Design review: an antibody Fv against a Yersiniaceae ANR family transcriptional regulator

Target sequence: MAKVYNSKTPKSPSSAFLQLHTKAGALAERSLYRRAAEVWRGGHTSAGLTEQERDLCVHNADLCAGQAKYTGKPES

Starting Fv: VH: EVQLVQSGAEVKKPGESLNISCKASGYTFTTHWIAWVRQLPGKGLEWMGIINPRDSDTRYSPSFQGQVTISADKSISTAYLQWRSLKASDSAVYYCARVTMVDFTFDLWGRGTLVTVSS VL: QSVLTQPPSVSGAPGQRVTISCAGSSSSSSSSKYVYWYQQLPGTAPKLLIYGYYLRASGVPDRFSGSKSGTSASLAITGLQAEDEADYYCQSVVIGGKFRPVFGTGTKVTVL

Backbone model:
Amino acid sequence: MAKVYNSKTPKSPSSAFLQLHTKAGALAERSLYRRAAEVWRGGHTSAGLTEQERDLCVHNADLCAGQAKYTGKPES
Amino acid sequence: EVQLVQSGAEVKKPGESLNISCKASGYTFTTHWIAWVRQLPGKGLEWMGIINPRDSDTRYSPSFQGQVTISADKSISTAYLQWRSLKASDSAVYYCARVTMVDFTFDLWGRGTLVTVSS
Amino acid sequence: QSVLTQPPSVSGAPGQRVTISCAGSSSSSSSSKYVYWYQQLPGTAPKLLIYGYYLRASGVPDRFSGSKSGTSASLAITGLQAEDEADYYCQSVVIGGKFRPVFGTGTKVTVL
């Protein structure tokens, strides 16, 4: 196993969070924001999420739900 | 490899039109928003607007609504920022950035286009 | 006026810790919970440091960390180095309709 020379250990999202991010992201890329919000909300209790990542899931669900109401309208 | 390449510096006069470009490479252009951000000399970052290249859904900051036009040509993976009539106060650096659709992260930035409008 | 207020400048000696606050000013501050941080080295484009309050972008050293307290966010730089001298911007998204990115007012970090 390679040793890390860093002054710090890298931090990266958990596998559980990345899976949710990828799934919700694919839906968001198609403007399917209601479904993206469902992915975040349904997934926020998944095993393997950190407390910070659970908070982010709830926040991302709110962002996506907001988008679902206004997708396709230009801002004036 | 993944990059946004912006058009070169511009020197213009007040009243002239301008179209600057941002060409994406190394990723699928339609999977991310493209945003435009202004930075006046010595000042902070100001979000101007954002476009979804897939369907041309375009959103402007209230400060820039009616001042500029944002567009994209997905056949050449390029976004544009356009003025009909420049003002001296438009002198700035203009950045394009790629923005994730799911959580709005500005994860890749162009190097900027310096626009100088001399009276 | 900016919704996200940052101190105009902070300074520290090499090796010290500095912090930069990012505060929303409206009752809809739940939208400001989703905070990102960008570094702009002199004469260069901004670069993503932190997304989602806490998560370091690839290649960002551990001495950069994000945190959240209530509706406020902070960026901390420990072990301050000369190359950290730059402008730092927080960013959030307005929720409740069409999303709109909002940048903070910016903070100049000076290394003494």

The site is mostly helical. The heavy chain (HC) initially meets target residues from H21 to R30, along with W40, L63 and Q67, while the light chain (LC) meets F17 and residues from Q52 to E75. Binder residues always carry HC or LC, and unprefixed residues are the target's. Numbering is sequential along each chain. All structures are computed, as is every verdict on whether a mutation helps, harms or maintains binding.

1. HC V102L, in CDR-H3, is expected to give a weaker binder. Leucine touches H21, A24, G25, A28 and W40, just as valine does, but neighboring HC D103 loses its hydrogen bond to H21. The longer side chain may nudge the loop out of place.

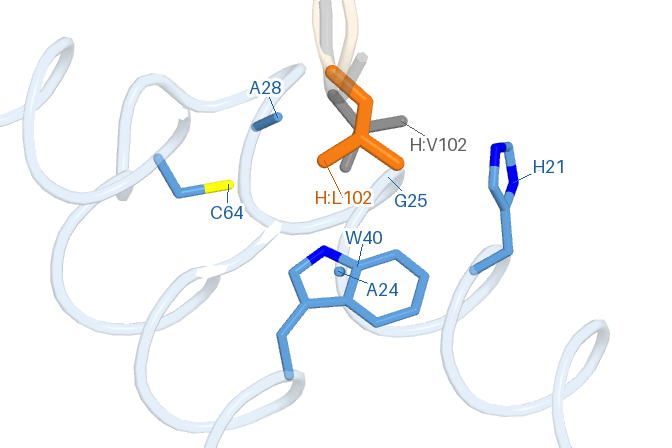
HC V102L near H21, A24, G25, A28 and W40, with the old side chain gray, the new one orange and target residues blue. Throughout, dashed lines are the polar contacts of just the one model drawn; some don't hold up in repeat predictions, and the text doesn't count them.

2. The design with HC M101P, HC F104Y and LC G97S is superior by the score and becomes the parent. Proline keeps the contact with A28, gives up E29 and may stiffen CDR-H3. Tyrosine retains the ring's packing while adding hydrogen bonds to Q67 and the L63 backbone. The serine only grazes Y70. Elsewhere, HC W33 gains a hydrogen bond to Y33 and HC N52 gains bonds to S31 and Y33, while HC R54 loses its bond to the E29 backbone. No single mutation can take the credit.

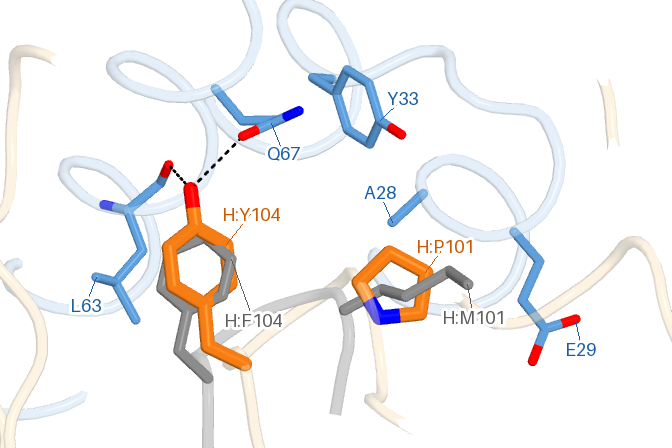
HC M101P and HC F104Y with A28, E29, Y33, L63 and Q67.

3. HC V102N is far inferior by the score, and the complex cannot be modelled reliably. Asparagine is close to valine in size, so the likely problem is a polar amide against the nonpolar surface of A24, G25, A28 and W40.

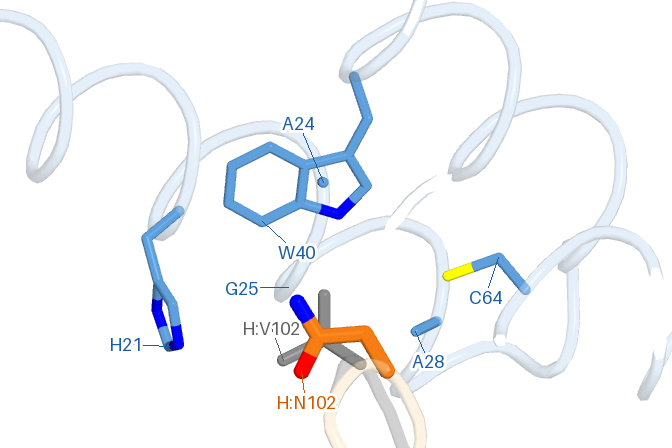
HC V102N overlaid on the parent's pose, near A24, G25, A28 and W40.

4. Pairing HC R54H with LC L55F is expected to weaken binding. Histidine loses arginine's packing and backbone hydrogen bond at R30, probably for lack of reach. Phenylalanine keeps P13 and L56 but trades F17 for E53. HC V102 also loses contact with A28. Either mutation could be responsible, and neither is kept.

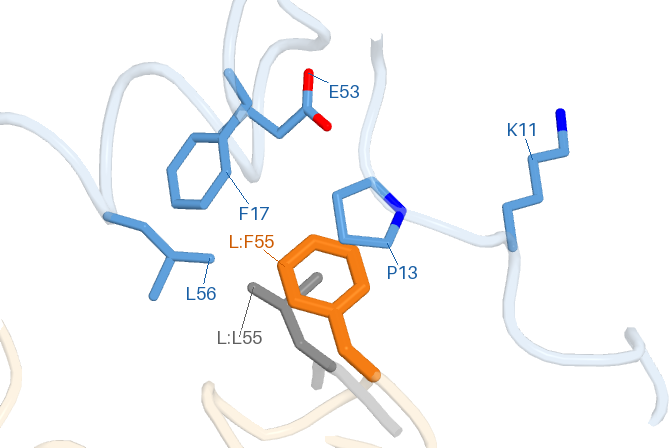
LC L55F among P13, F17, E53 and L56.

5. LC Y54L, in CDR-L2, yields what is expected to be a stronger binder and is carried forward. Both side chains rest against Q52, so the local contact does not explain the gain. The effect may be indirect: LC Y34 leaves its packing with N60 and L63 and hydrogen-bonds to D55, while HC R54 regains its bond to the E29 backbone.

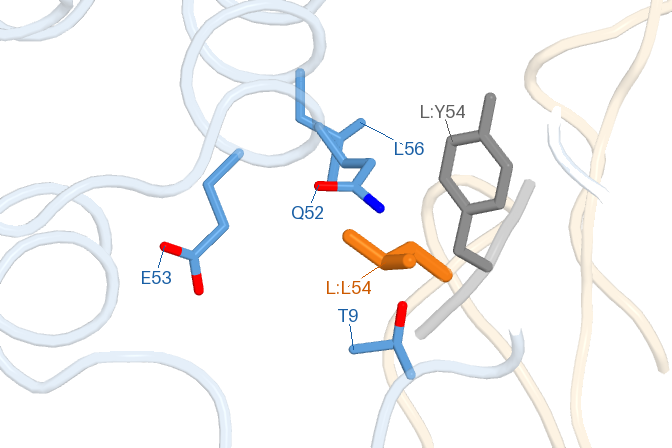
LC Y54L beside Q52, E53 and L56.

6. By the score, LC G52W is inferior to the parent. Glycine scarcely reaches L56, whereas tryptophan lies against F17, H21 and L56. However, the Fv shifts, losing the hydrogen bond from HC Y104 to Q67 and the packing of LC Y34 with D55 and LC L55 with L56. Making room for the ring seems to cost more than it returns.

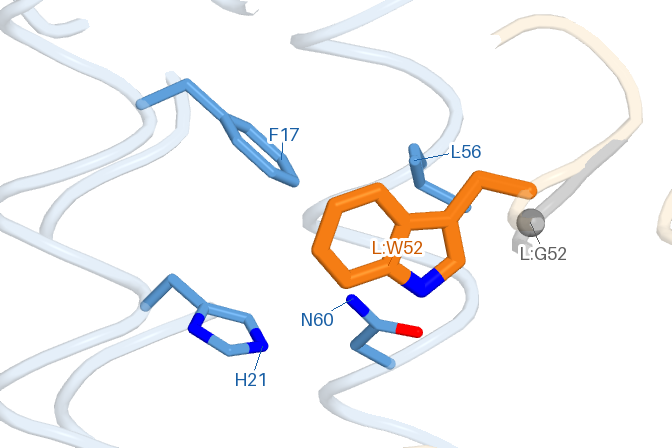
LC G52W with F17, H21, L56 and N60.

7. HC D55E with LC L54F is superior by the score, making this design the parent. The longer glutamate reaches S31, where aspartate has no consistent contact. Phenylalanine extends leucine's packing from Q52 to E53 and L56, as might suit a broad, flat ring. LC Y53 gains a hydrogen bond to D55 and LC F99 adds L63 and G66, although HC R54 loses its E29 bond and HC Y104 its L63 packing. The two mutations' contributions cannot be separated.

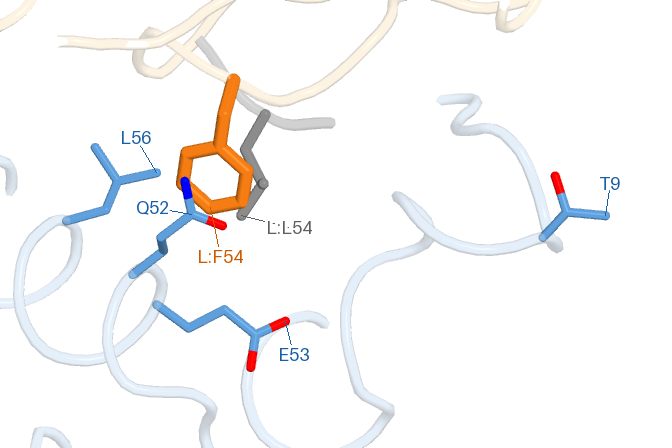
LC L54F beside Q52, E53 and L56.

8. With LC R56E, the Fv is expected to be a much weaker binder, and its placement becomes uncertain. Arginine only brushes Y5, T9 and K11, so contacts do not account for a loss this large. Reversing the charge may disturb CDR-L2 or its approach to a target surface that includes acidic E53 and D55.

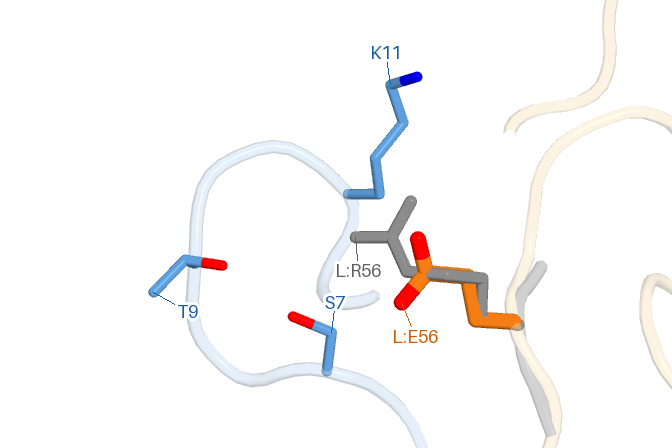
LC R56E overlaid on the parent's pose, near S7, T9 and K11.

9. HC T30S is about level with the parent, which stays. Threonine and serine both just skim E29, suggesting that the methyl group at this edge of CDR-H1 matters little.

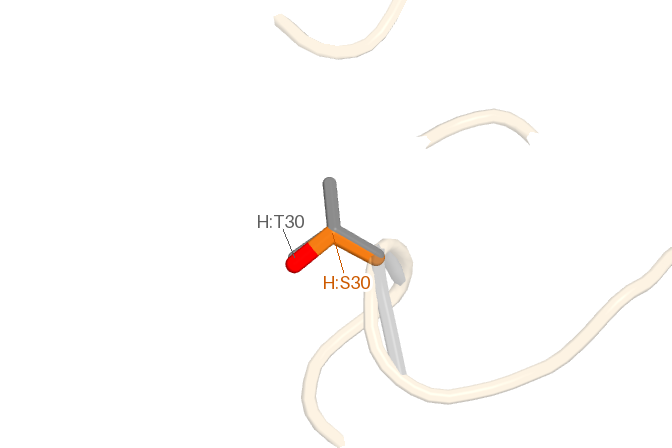
HC T30S, with no target residue near enough to draw.

10. HC V102D is expected to make a far weaker binder, with no dependable docking. Valine covers A24, G25, A28 and W40, and burying a carboxylate there would mean stripping away its water. Together with the leucine and asparagine designs, this suggests that the patch selects for both small size and nonpolar character.

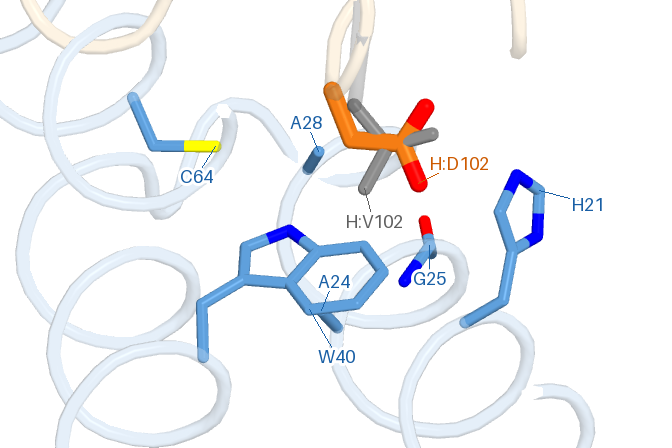
HC V102D overlaid on the parent's pose, near A24, G25, A28 and W40.

11. HC D103F is greatly inferior by the score and leaves the binding arrangement unresolved. Aspartate hydrogen-bonds to H21 in the parent. Phenylalanine's side chain cannot make that bond, and its bulk may also crowd CDR-H3.

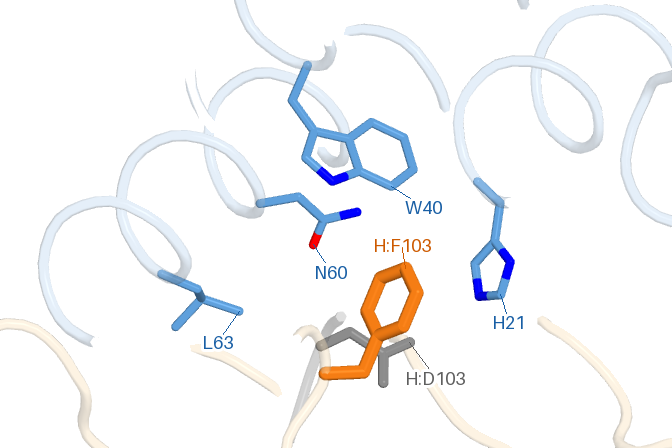
HC D103F with H21, W40, N60 and L63.

12. The combination of HC V102L, LC Y34E and LC F54W is expected to be a much weaker binder, and no trustworthy complex emerges. The leucine is already unfavorable alone in an earlier parent. Glutamate replaces a hydrogen-bond donor to D55 with a like charge, and tryptophan enlarges the ring against Q52, E53 and L56. Any of the three may contribute.

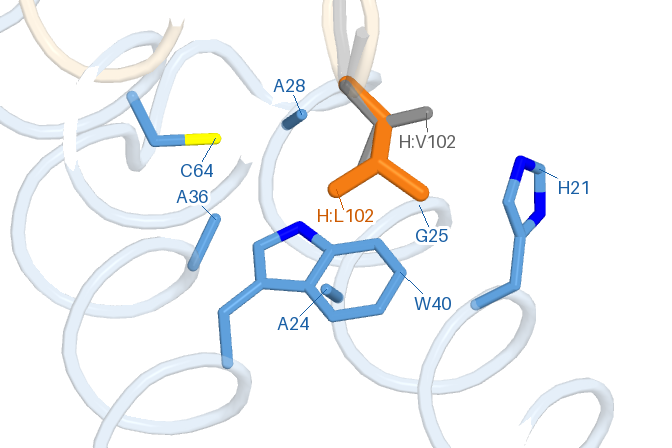
HC V102L overlaid on the parent's pose, near A24, G25, A28 and W40.

13. LC R56K plus LC I95P leaves predicted binding essentially unchanged, and the parent is retained. Lysine preserves the positive charge and lightly touches P10, consistent with charge mattering more than contact here. Proline gives up isoleucine's packing with D62 and L63, and LC F99 loses G66, Q67 and Y70. These CDR-L3 contacts appear dispensable, unless the lysine offsets their loss.

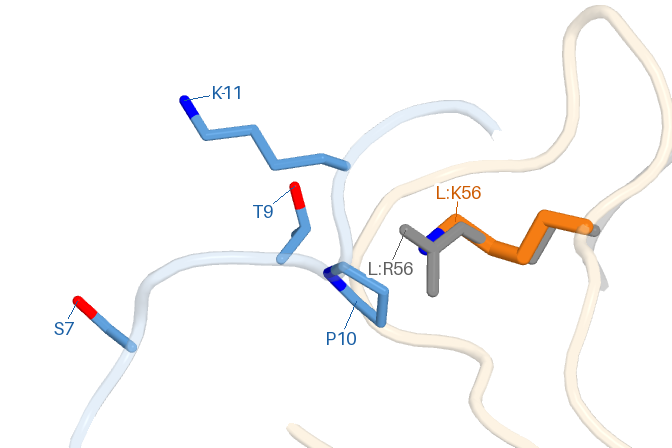
LC R56K near S7, T9, P10 and K11.

14. The design carrying LC S31I, LC Y36Q and LC Y51N is inferior by the score. The first two mutations lose faint contacts with H59 and L63 respectively, while the framework asparagine gains a hydrogen bond to Y5. The Fv moves: LC S32 bonds to H59 and LC K33 forms a salt bridge with D55, but LC Y53 loses its D55 bond and LC F54 leaves E53 and L56. The new polar contacts apparently fail to compensate.

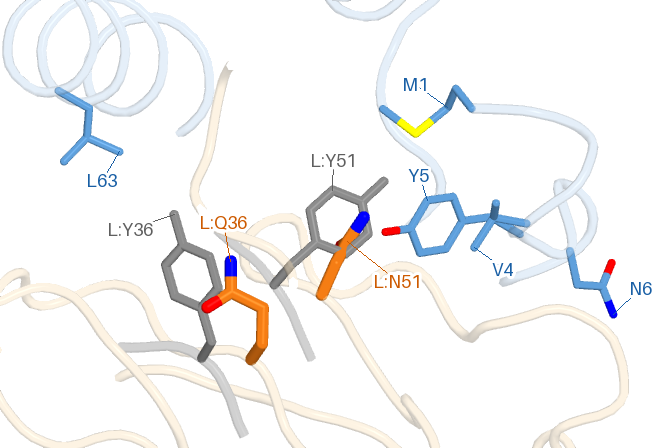
LC Y51N and LC Y36Q with V4, Y5, N6 and L63.

15. A far weaker binder is expected from LC Y34L, in CDR-L1. Leucine keeps H59 and adds L56, but loses tyrosine's packing and hydrogen bond at D55. That aspartate also loses its hydrogen bond from LC Y53 and its salt bridge with LC K68, so the tyrosine probably supports a whole polar network.

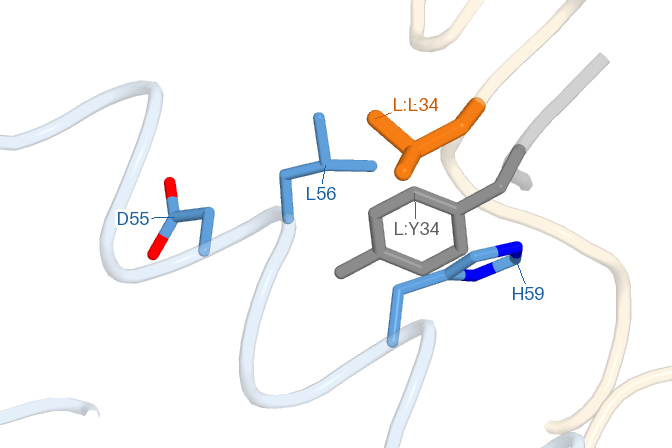
LC Y34L beside D55, L56 and H59.

16. LC Y53W with LC L55E is far inferior by the score, and the model cannot place the Fv with confidence. Tryptophan removes the tyrosine that bonds to D55 and touches L56, while glutamate puts a charge where leucine meets nonpolar P13 and F17. Both are plausible causes.

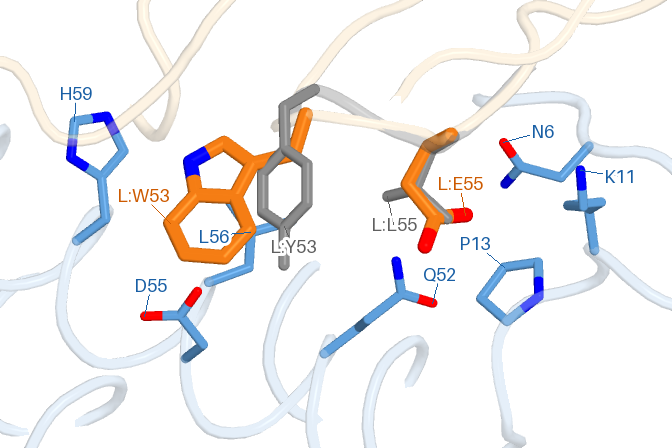
LC Y53W and LC L55E overlaid on the parent's pose, near P13, Q52, D55 and L56.

The best design overall is design 7: VH: EVQLVQSGAEVKKPGESLNISCKASGYTFTTHWIAWVRQLPGKGLEWMGIINPRESDTRYSPSFQGQVTISADKSISTAYLQWRSLKASDSAVYYCARVTPVDYTFDLWGRGTLVTVSS VL: QSVLTQPPSVSGAPGQRVTISCAGSSSSSSSSKYVYWYQQLPGTAPKLLIYGYFLRASGVPDRFSGSKSGTSASLAITGLQAEDEADYYCQSVVIGSKFRPVFGTGTKVTVL

It differs from the start by HC D55E, HC M101P, HC F104Y, LC Y54F (by way of leucine) and LC G97S. Its interface is confidently modelled, and it is expected to be a much stronger binder than the starting Fv.

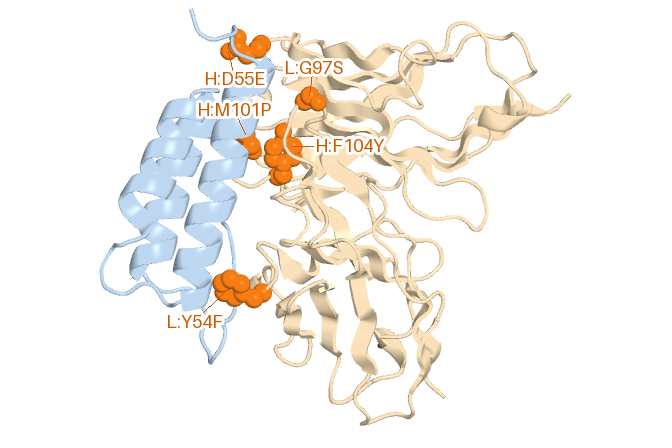
The final complex, with the target pale blue, the binder pale orange and side chains that differ from the start as orange spheres.

The predictions favor a binder with two anchors. One is in CDR-H3, with compact, nonpolar HC V102 against A24, G25, A28 and W40, and HC D103 hydrogen-bonding to H21. The other surrounds D55 with hydrogen-bond donors and a positive charge: LC Y34, LC Y53 and LC K68.

Around these anchors, the predictions favor nonpolar side chains such as LC F54 by Q52 and LC L55 by P13 and F17, with a basic residue at LC position 56. HC P101 by A28, HC Y104 by Q67 and HC E55 by S31 belong to favorable combinations, though none is tested alone. The changes to avoid are extra bulk or polarity at HC 102, a large ring at HC 103 or LC 52, acidic substitutions at LC 56 and possibly LC 55, and anything that strips D55 of its partners.